Biochemist: The target is 2,4-dihydroxyhept-2-ene-1,7-dioic acid aldolase from Alphaproteobacteria.

Target sequence: MKTSTDIKTESAHKYIAQLCKHFAHKVESTFSIDHEAKTAEGLTKFPMGQAVFTAKDNVLSVRAECENEQACKAMQGVFDSHIVKFAFREELEYKWLIE

Starting nanobody, numbered sequentially along the chain: QVQLQESGGGLVQAGGSLRLSCAASERISSFAVMGWFRQGPGKEREFAAAITIIRGTTYYADSVKGRFTISRDNDKNTVYLQMNSLKPDDTAVYYCAAAKQVDLSRVQYASQYDYWGQGTQVTVSS

Computed backbone of the complex, before any changes:
Amino acid sequence: MKTSTDIKTESAHKYIAQLCKHFAHKVESTFSIDHEAKTAEGLTKFPMGQAVFTAKDNVLSVRAECENEQACKAMQGVFDSHIVKFAFREELEYKWLIE
Amino acid sequence: QVQLQESGGGLVQAGGSLRLSCAASERISSFAVMGWFRQGPGKEREFAAAITIIRGTTYYADSVKGRFTISRDNDKNTVYLQMNSLKPDDTAVYYCAAAKQVDLSRVQYASQYDYWGQGTQVTVSS
């Protein structure tokens, strides 16, 4: 089961680095960032599933795979609660899709 | 513990080709970037090429652009360096390197890489 979102922000690449650096304290989490291109990519392996983050053209894309809908909603909650802390200078608007 | 194992080095005549392989002891998806550095006789270790694991974006030192191609195969857990049009100046020990976090504007710096192989010798004769 998959869930995804796309978030328009000029700081997409920086948020990926902040998220993945934070998660690396607890779980397997990696990232690469290019400050000149404003791109980034990251992978975090949570207990309930894994998420791939990408930043390109000022869009933060999140793509997650989870065992079931409850796991997908748990992962959405983990992302939501963390991004609000890092994006304290702006109001992000986004919606999750479940497939 | 993470282990990187290089193979494919050897002796080749100028103008020839070699393909280096770097096998990782864990899934390469556990890294953000893998790359190759080289150290020639009496020289400092220098950057050759790197590839990001998720999207496969490649980076090359100017001295190897157009001659070397880095690639990865996630299923085989391996990164490759295809070296064409080899020159005597390419003679070096080639080291595989990897990092879990990287600033790609600094991808050429060895300090960005936390994991290193033991190296494989490439010798290019005239």
């Amino acid at each position: 089961m998959k869930t995804s979102t796309d978030i328009k922000t000029e700081s997409a690449h920086k948020y990926i680095a902040q998220l993945c650096k934070h998660f690396a304290h607890k779980v397997e989490s990696t990232f690469s960032i290019d400050h000149e291109a404003k791109t980034a990519e990251g992978l975090t392996k949570f207990p309930m599933g894994q998420a791939v983050f990408t930043a390109k053209d000022n869009v933060l894309s999140v793509r997650a795979e989870c065992e079931n809908e409850q796991a997908c909603k748990a992962m959405q909650g983990v992302f939501d609660s963390h991004i609000v802390k890092f994006a304290f200078r702006e109001e992000l608007e986004y919606k999750w899709l479940i497939e | 513990q993470v282990q990187l194992q290089e193979s494919g080095g050897g002796l080749v005549q100028a103008g020839g080709s070699l393909r280096l392989s770097c096998a990782a002891s864990e899934r390469i998806s556990s890294f953000a970037v893998m790359g190759w550095f080289r150290q020639g006789p009496g020289k400092e270790r220098e950057f050759a090429a790197a590839i990001t694991i998720i999207r496969g974006t490649t980076y090359y030192a100017d001295s190897v652009k157009g001659r070397f191609t880095i690639s990865r195969d996630n299923d085989k857990n391996t990164v490759y360096l295809q070296m064409n049009s080899l020159k005597p100046d390419d003679t070096a020990v080639y080291y595989c390197a990897a990092a879990k976090q990287v600033d790609l504007s600094r991808v050429q710096y060895a300090s960005q890489y936390d994991y290193w192989g033991q190296g494989t010798q490439v010798t290019v004769s005239s």

Structural biologist: The structures and binding effects are all computed, not measured, and could be mistaken.

Biochemist: With S29N in CDR1, is the binder predicted to hold the target more firmly?

Structural biologist: Yes, more firmly. The binder's Ser29 only grazes the target's Thr30, Leu43 and Lys45. Asparagine rests against Leu43 and hydrogen-bonds to Lys45, probably because its amide reaches further. The binder's Ser30 also gains a hydrogen bond to target Glu28. This design becomes the incumbent, the base for further mutations.

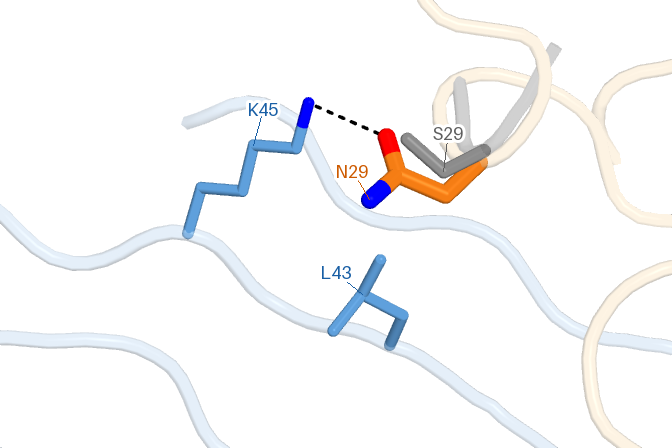
S29N beside target Leu43 and Lys45, with the old side chain gray, the new one orange and target residues blue. Throughout, dashed lines are the polar contacts of just the one model drawn; a bond that most other predictions lack is treated as absent in the text.

Biochemist: Is V102I in CDR3 expected to increase affinity?

Structural biologist: Yes, an increase is expected, and it is kept. Both residues pair their backbone with target Phe31 and Ile33, as neighbouring strands do, and lean on target Ser32. The unchanged contacts don't explain the gain, though isoleucine's extra carbon may fit more snugly.

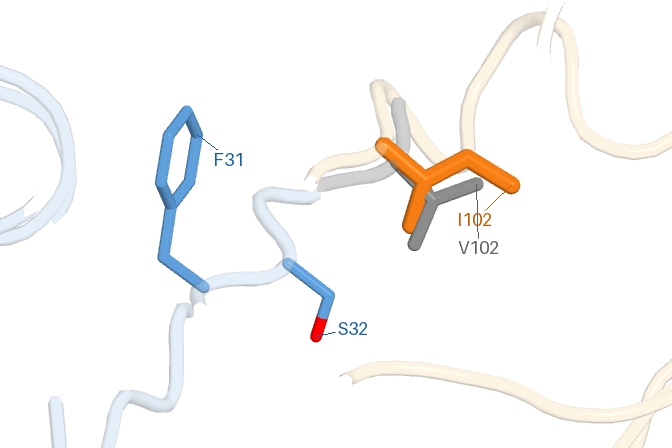
V102I with target Phe31 and Ser32.

Biochemist: Are N29M, A32M, I54Y and Y59H together neutral for binding?

Structural biologist: No, they are predicted to be very detrimental, and are dropped. No reliable bound arrangement emerges. In the incumbent, Ala32 sits against target Phe31, Ile54 lies across target Glu41, Gly42, Leu43 and Val52, and Tyr59 brushes target Asp34. Larger residues at binder positions 32 and 54 may crowd the interface, but no single mutation can be blamed.

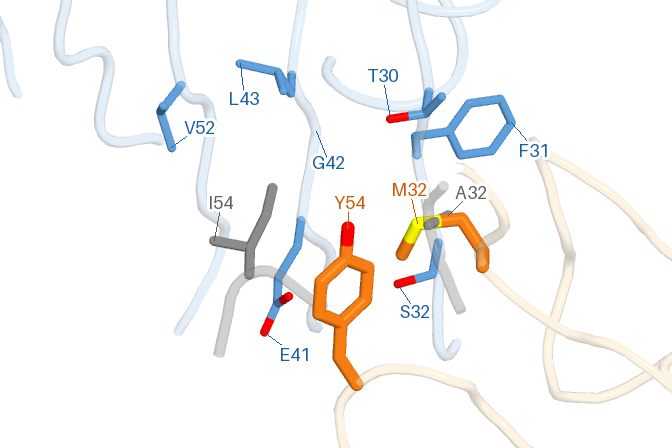
A32M and I54Y with target Phe31, Glu41, Leu43 and Val52.

Biochemist: Would A32T, R55F, Y59H and Q101L give a firmer predicted grip?

Structural biologist: No, a far weaker one, with no trustworthy placement, so the incumbent stays. Phenylalanine cannot reproduce the salt bridge from the binder's Arg55 to target Glu41, and both Ala32 and Gln101 were touching target Phe31. Which change matters is unresolved.

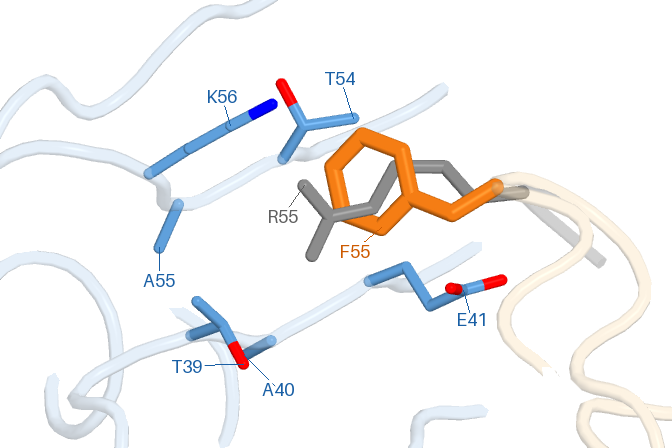
R55F with target Ala40, Glu41 and Lys56.

Biochemist: Should N29L, I102V, Y109L and Q112E raise the affinity?

Structural biologist: No, little change is expected, and they aren't adopted. The binder's Leu29 retains contact with target Leu43 but cannot hydrogen-bond to Lys45, while Val102 keeps its backbone pairing and loses target Ser32. Binder positions 109 and 112 make no lasting contact. Its Arg55 also loses the salt bridge and sits near the like-charged target Lys56. The contacts don't show what offsets these losses.

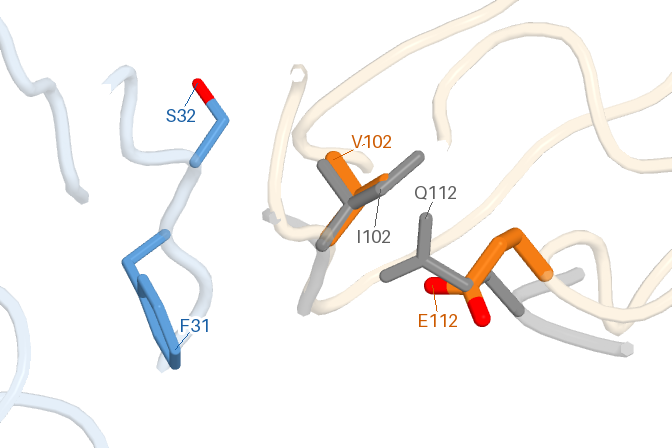
I102V and Q112E, with target Phe31 and Ser32.

Biochemist: Is A32R in CDR1 a neutral change?

Structural biologist: No, it is modelled as strongly detrimental, and is discarded. Where alanine touches just target Phe31, arginine spreads over Thr30 to Ser32, hydrogen-bonds to Thr30 and forms a salt bridge with Glu41. But the binder's Asn29 loses target Leu43 and Lys45, and its Ser30 loses Glu28. The long side chain seems to displace its own loop, which new CDR3 contacts don't make up for.

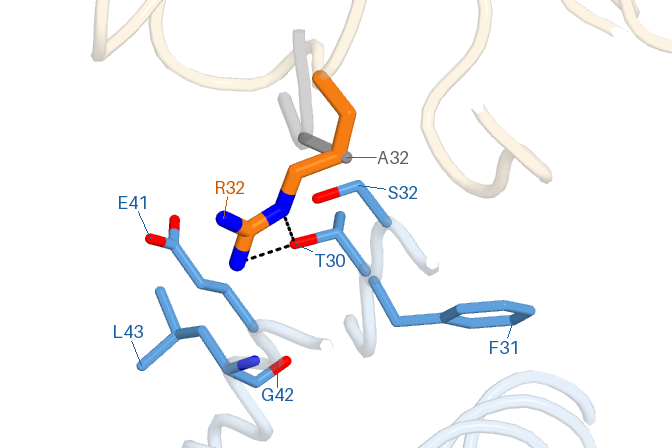
A32R with target Thr30, Phe31, Ser32 and Glu41.

Biochemist: With L104F in CDR3, would the modelled hold be tighter?

Structural biologist: No, much looser, and the binder can't be placed with confidence. Leu104 lies along target Ser32, Ile33 and Asp34, with a backbone hydrogen bond to Ile33. A rigid aromatic ring probably fits that stretch poorly. Leucine stays.

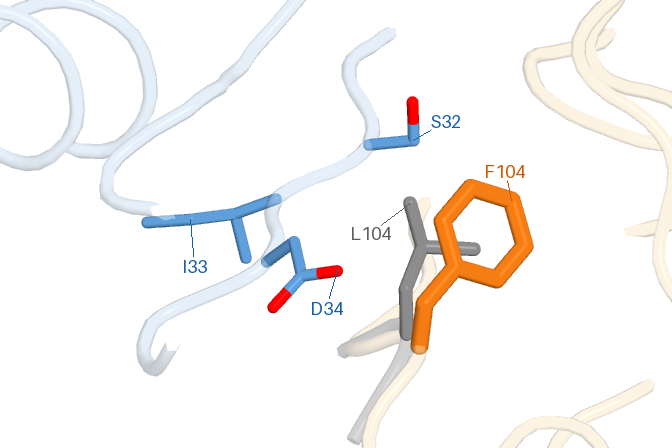
L104F with target Ser32, Ile33 and Asp34.

Biochemist: Is R55S in CDR2 expected to improve affinity?

Structural biologist: Yes, it is, and serine joins the incumbent. Arginine's salt bridge and packing with target Glu41 go, as does its hydrogen bond to the target's Ala40 backbone. Serine keeps the backbone bond to Glu41 and hydrogen-bonds to it through its side chain too. An exposed salt bridge can be worth little, and a short hydroxyl may cost less to hold in place.

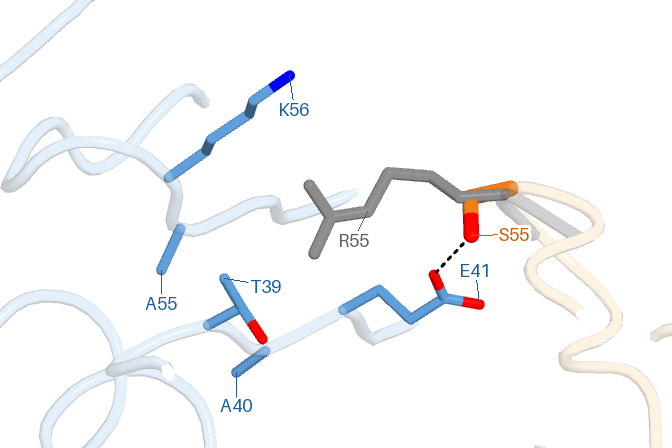
R55S with target Ala40, Glu41 and Lys56.

Biochemist: Do A32H and I102Y leave binding unchanged?

Structural biologist: No, the prediction is far worse, with no dependable complex, and neither is kept. The binder's Ala32 and Ile102 both meet target Phe31, one by packing and one through the backbone. Rings at these close-set positions may obstruct the pairing, though their effects can't be separated.

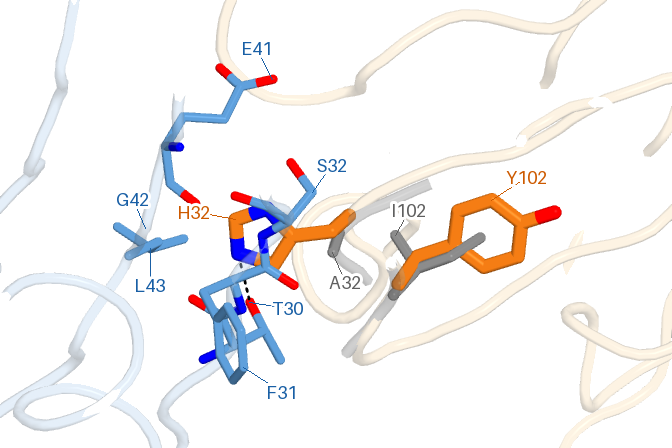
A32H and I102Y with target Thr30, Phe31 and Ser32.

Biochemist: Would T57K with I102V hold the target more firmly in the prediction?

Structural biologist: Yes, more firmly, and both carry forward. In CDR2, Thr57 has no persistent contact, whereas lysine just reaches target Asp34. Val102 keeps the backbone pairing but loses target Ser32, and the binder's Ser30 gains a hydrogen bond to target Lys45. Attraction between lysine and aspartate may help, but lysine isn't tested alone.

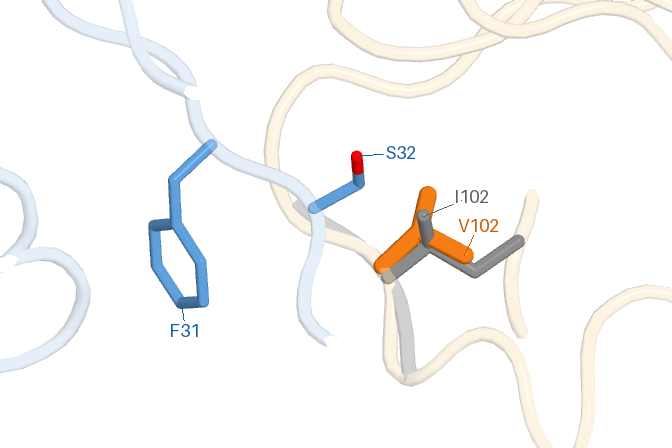
I102V with target Phe31 and Ser32.

Biochemist: Are S55D and Q101K expected to increase affinity?

Structural biologist: No, a large decrease is expected, and no credible binding mode appears. Aspartate would put a negative charge where Ser55 hydrogen-bonds to target Glu41, and lysine a positive one where Gln101 meets target Phe31. Either could be costly, and both are set aside.

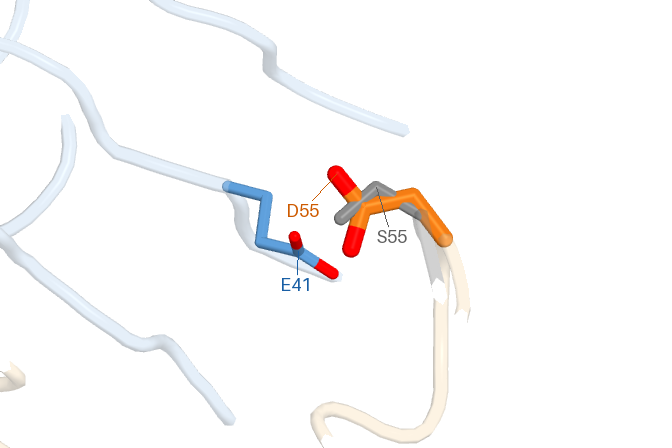
S55D with target Glu41.

Biochemist: Is K100R in CDR3 neutral as far as binding goes?

Structural biologist: Yes, it is predicted to be about neutral, so lysine remains. Arginine loses the salt bridge to target Glu28 but still rests on Thr30 and pairs its backbone with Phe31. That suggests this salt bridge contributes little.

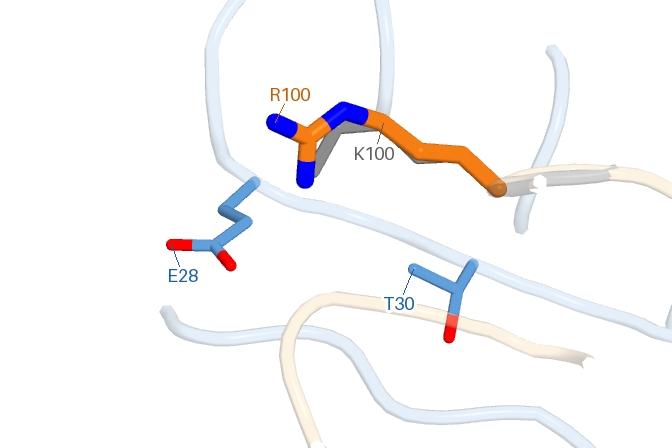
K100R with target Glu28 and Thr30.

Biochemist: Would A110P in CDR3 firm up the predicted hold?

Structural biologist: No, it is about as firm as before. Neither residue engages the target steadily, and the loop apparently tolerates proline's restricted backbone here. The incumbent is unchanged.

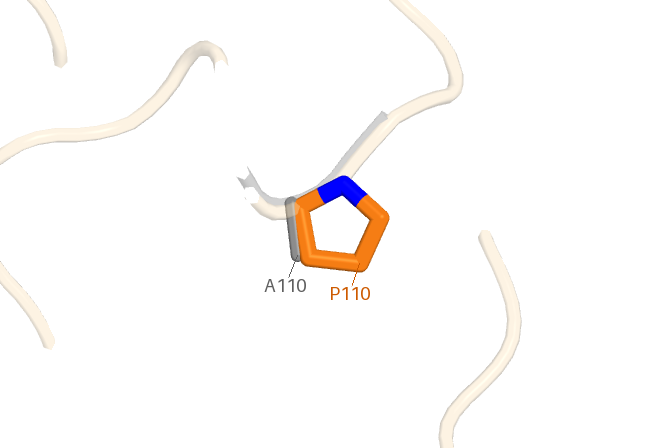
A110P, with no target residue near enough to be drawn.

Biochemist: Is higher affinity expected from N29Q, I54L, D103E and L104I?

Structural biologist: No, a decrease is expected, and they are dropped. The binder's Gln29 only skims the target, without the Lys45 hydrogen bond, and its Ser30 loses its hydrogen bonds too. Leu54 gives up target Leu43, Val52 and the backbone bond to Glu41. Ile104 preserves leucine's contacts, while Glu103 gains target His35 and binder Arg27 a salt bridge to target Glu28. The losses seem to dominate, suggesting that length and branching matter even among similar residues.

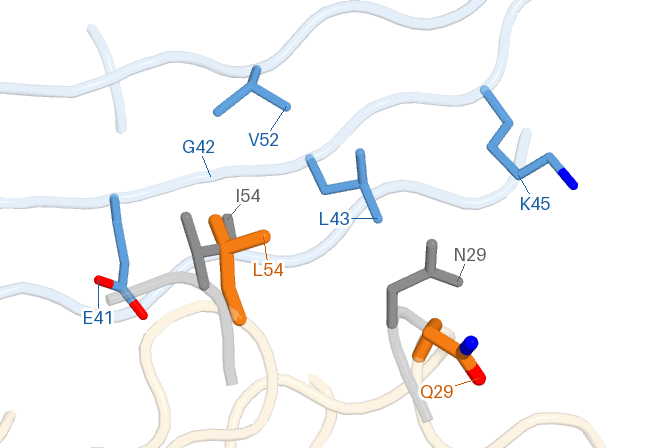
I54L and N29Q with target Glu41, Leu43, Lys45 and Val52.

Biochemist: Is the combination N29L, A32P, Q101H and V102P neutral?

Structural biologist: No, it is computed to be severely detrimental, leaves the binder's position uncertain, and is discarded. Val102 pairs its backbone with target Phe31 and Ile33, and proline has no amide hydrogen to donate. That is a plausible cause, but the other mutations also alter residues touching target Phe31, Leu43 or Lys45.

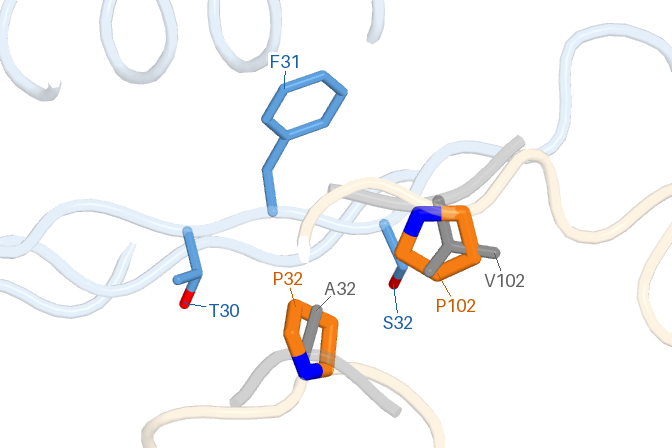
A32P and V102P with target Thr30, Phe31 and Ser32.

Biochemist: On the present incumbent, would L104F give a firmer predicted hold?

Structural biologist: No, a much weaker one, so leucine stays. This time a complex is resolved: phenylalanine keeps the backbone bond to target Ile33 but loses the packing along Ser32 to Asp34. The binder's Ile54 also loses target Val52. Gains elsewhere, including a salt bridge from Lys57 to target Asp34, don't compensate, which supports the idea that shape matters here.

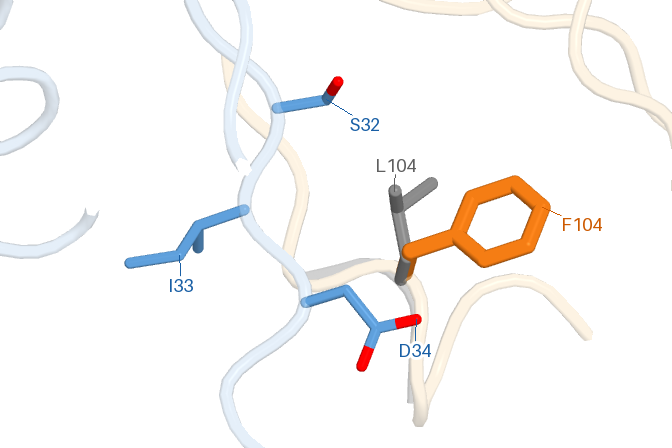
L104F with target Ser32, Ile33 and Asp34.

Biochemist: Are A99V, V102I, S111E and Q112E, all in CDR3, expected to raise affinity?

Structural biologist: Yes, an increase is expected, and they form the new incumbent. Only Ile102 touches the target consistently, restoring contact with Ser32. The binder's Lys57 forms a salt bridge with target Asp34, and Gln101 hydrogen-bonds to the backbone of target Cys20 and Ser29, though Lys100 leaves target Thr30. Isoleucine helped alone earlier; the others might adjust the loop, but their share is unknown.

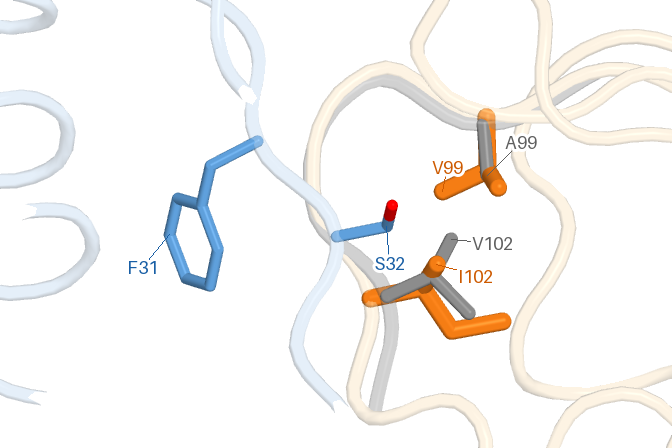
V102I and A99V, with target Phe31 and Ser32.

Biochemist: Do E26Q, S30V, I102L and L104G add up to a neutral change?

Structural biologist: No, a large loss is predicted, and they are dropped. The binder's Gln26 removes a like charge near target Glu28, but Val30 cannot hydrogen-bond to Glu28 or Lys45 as serine does. Leu102 and Gly104 keep their backbone bonds yet lose their packing against the target strand, and Lys100 and Gln101 lose contacts too. Backbone pairing alone appears insufficient.

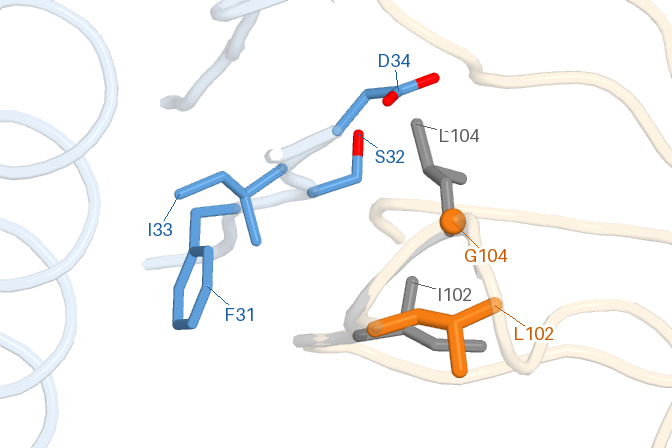
I102L and L104G with target Phe31, Ser32, Ile33 and Asp34.

Biochemist: With I102F and D103I, is the binder predicted to hold on more firmly?

Structural biologist: No, less firmly, and the incumbent stands. Phe102 keeps the backbone pairing but loses target Ser32, while Ile103, like aspartate, only brushes target Ile33 and His35. The salt bridges from binder Lys57 and Lys100 disappear, as does Gln101's bond to target Cys20. The loop may sit less well, through either mutation.

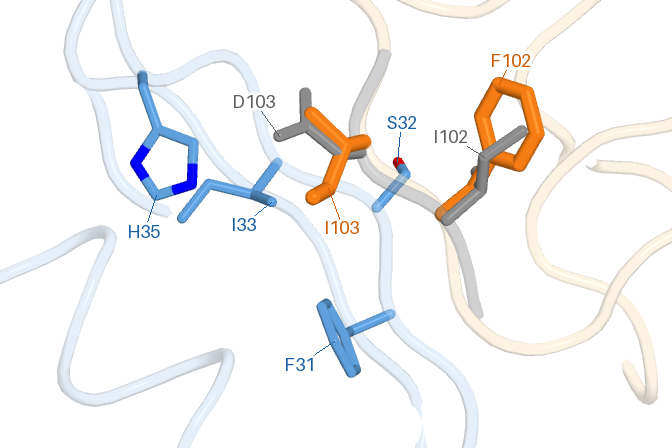
I102F and D103I with target Phe31, Ser32, Ile33 and His35.

Biochemist: Which design comes out best overall?

Structural biologist: The one carrying S29N, R55S, T57K, A99V, V102I, S111E and Q112E. It is predicted to bind far better than the start, with a confidently modelled interface.

Final sequence: QVQLQESGGGLVQAGGSLRLSCAASERINSFAVMGWFRQGPGKEREFAAAITIISGKTYYADSVKGRFTISRDNDKNTVYLQMNSLKPDDTAVYYCAAVKQIDLSRVQYAEEYDYWGQGTQVTVSS

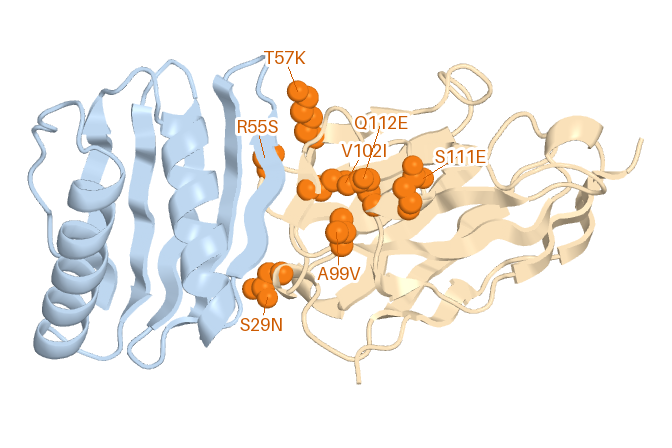
The final complex, with the target pale blue, the binder pale orange and the side chains that differ from the start as orange spheres.

Biochemist: So what does this target want from a binder?

Structural biologist: The predictions favor a CDR3 whose backbone, at positions 100, 102 and 104, pairs with target Phe31 and Ile33. Aliphatic side chains back this up, with isoleucine at 102 and leucine at 104. Gln101 reaches the target's backbone, and position 100 accepts lysine or arginine.

In CDR1, they favor a small Ala32 against target Phe31, with polar Asn29 and Ser30 addressing target Lys45 and Glu28. In CDR2, they favor Ile54 across target Leu43 and Val52, a short hydroxyl at 55 for target Glu41, and possibly Lys57 opposite target Asp34.

They disfavor arginine at binder position 32 and phenylalanine at 104. Less certainly, since these come only in combinations, they argue against other replacements at 32, aromatics or proline at 102, glycine at 104 and an acid at 55. A new salt bridge appears to be a poor trade if it disturbs the fit around it.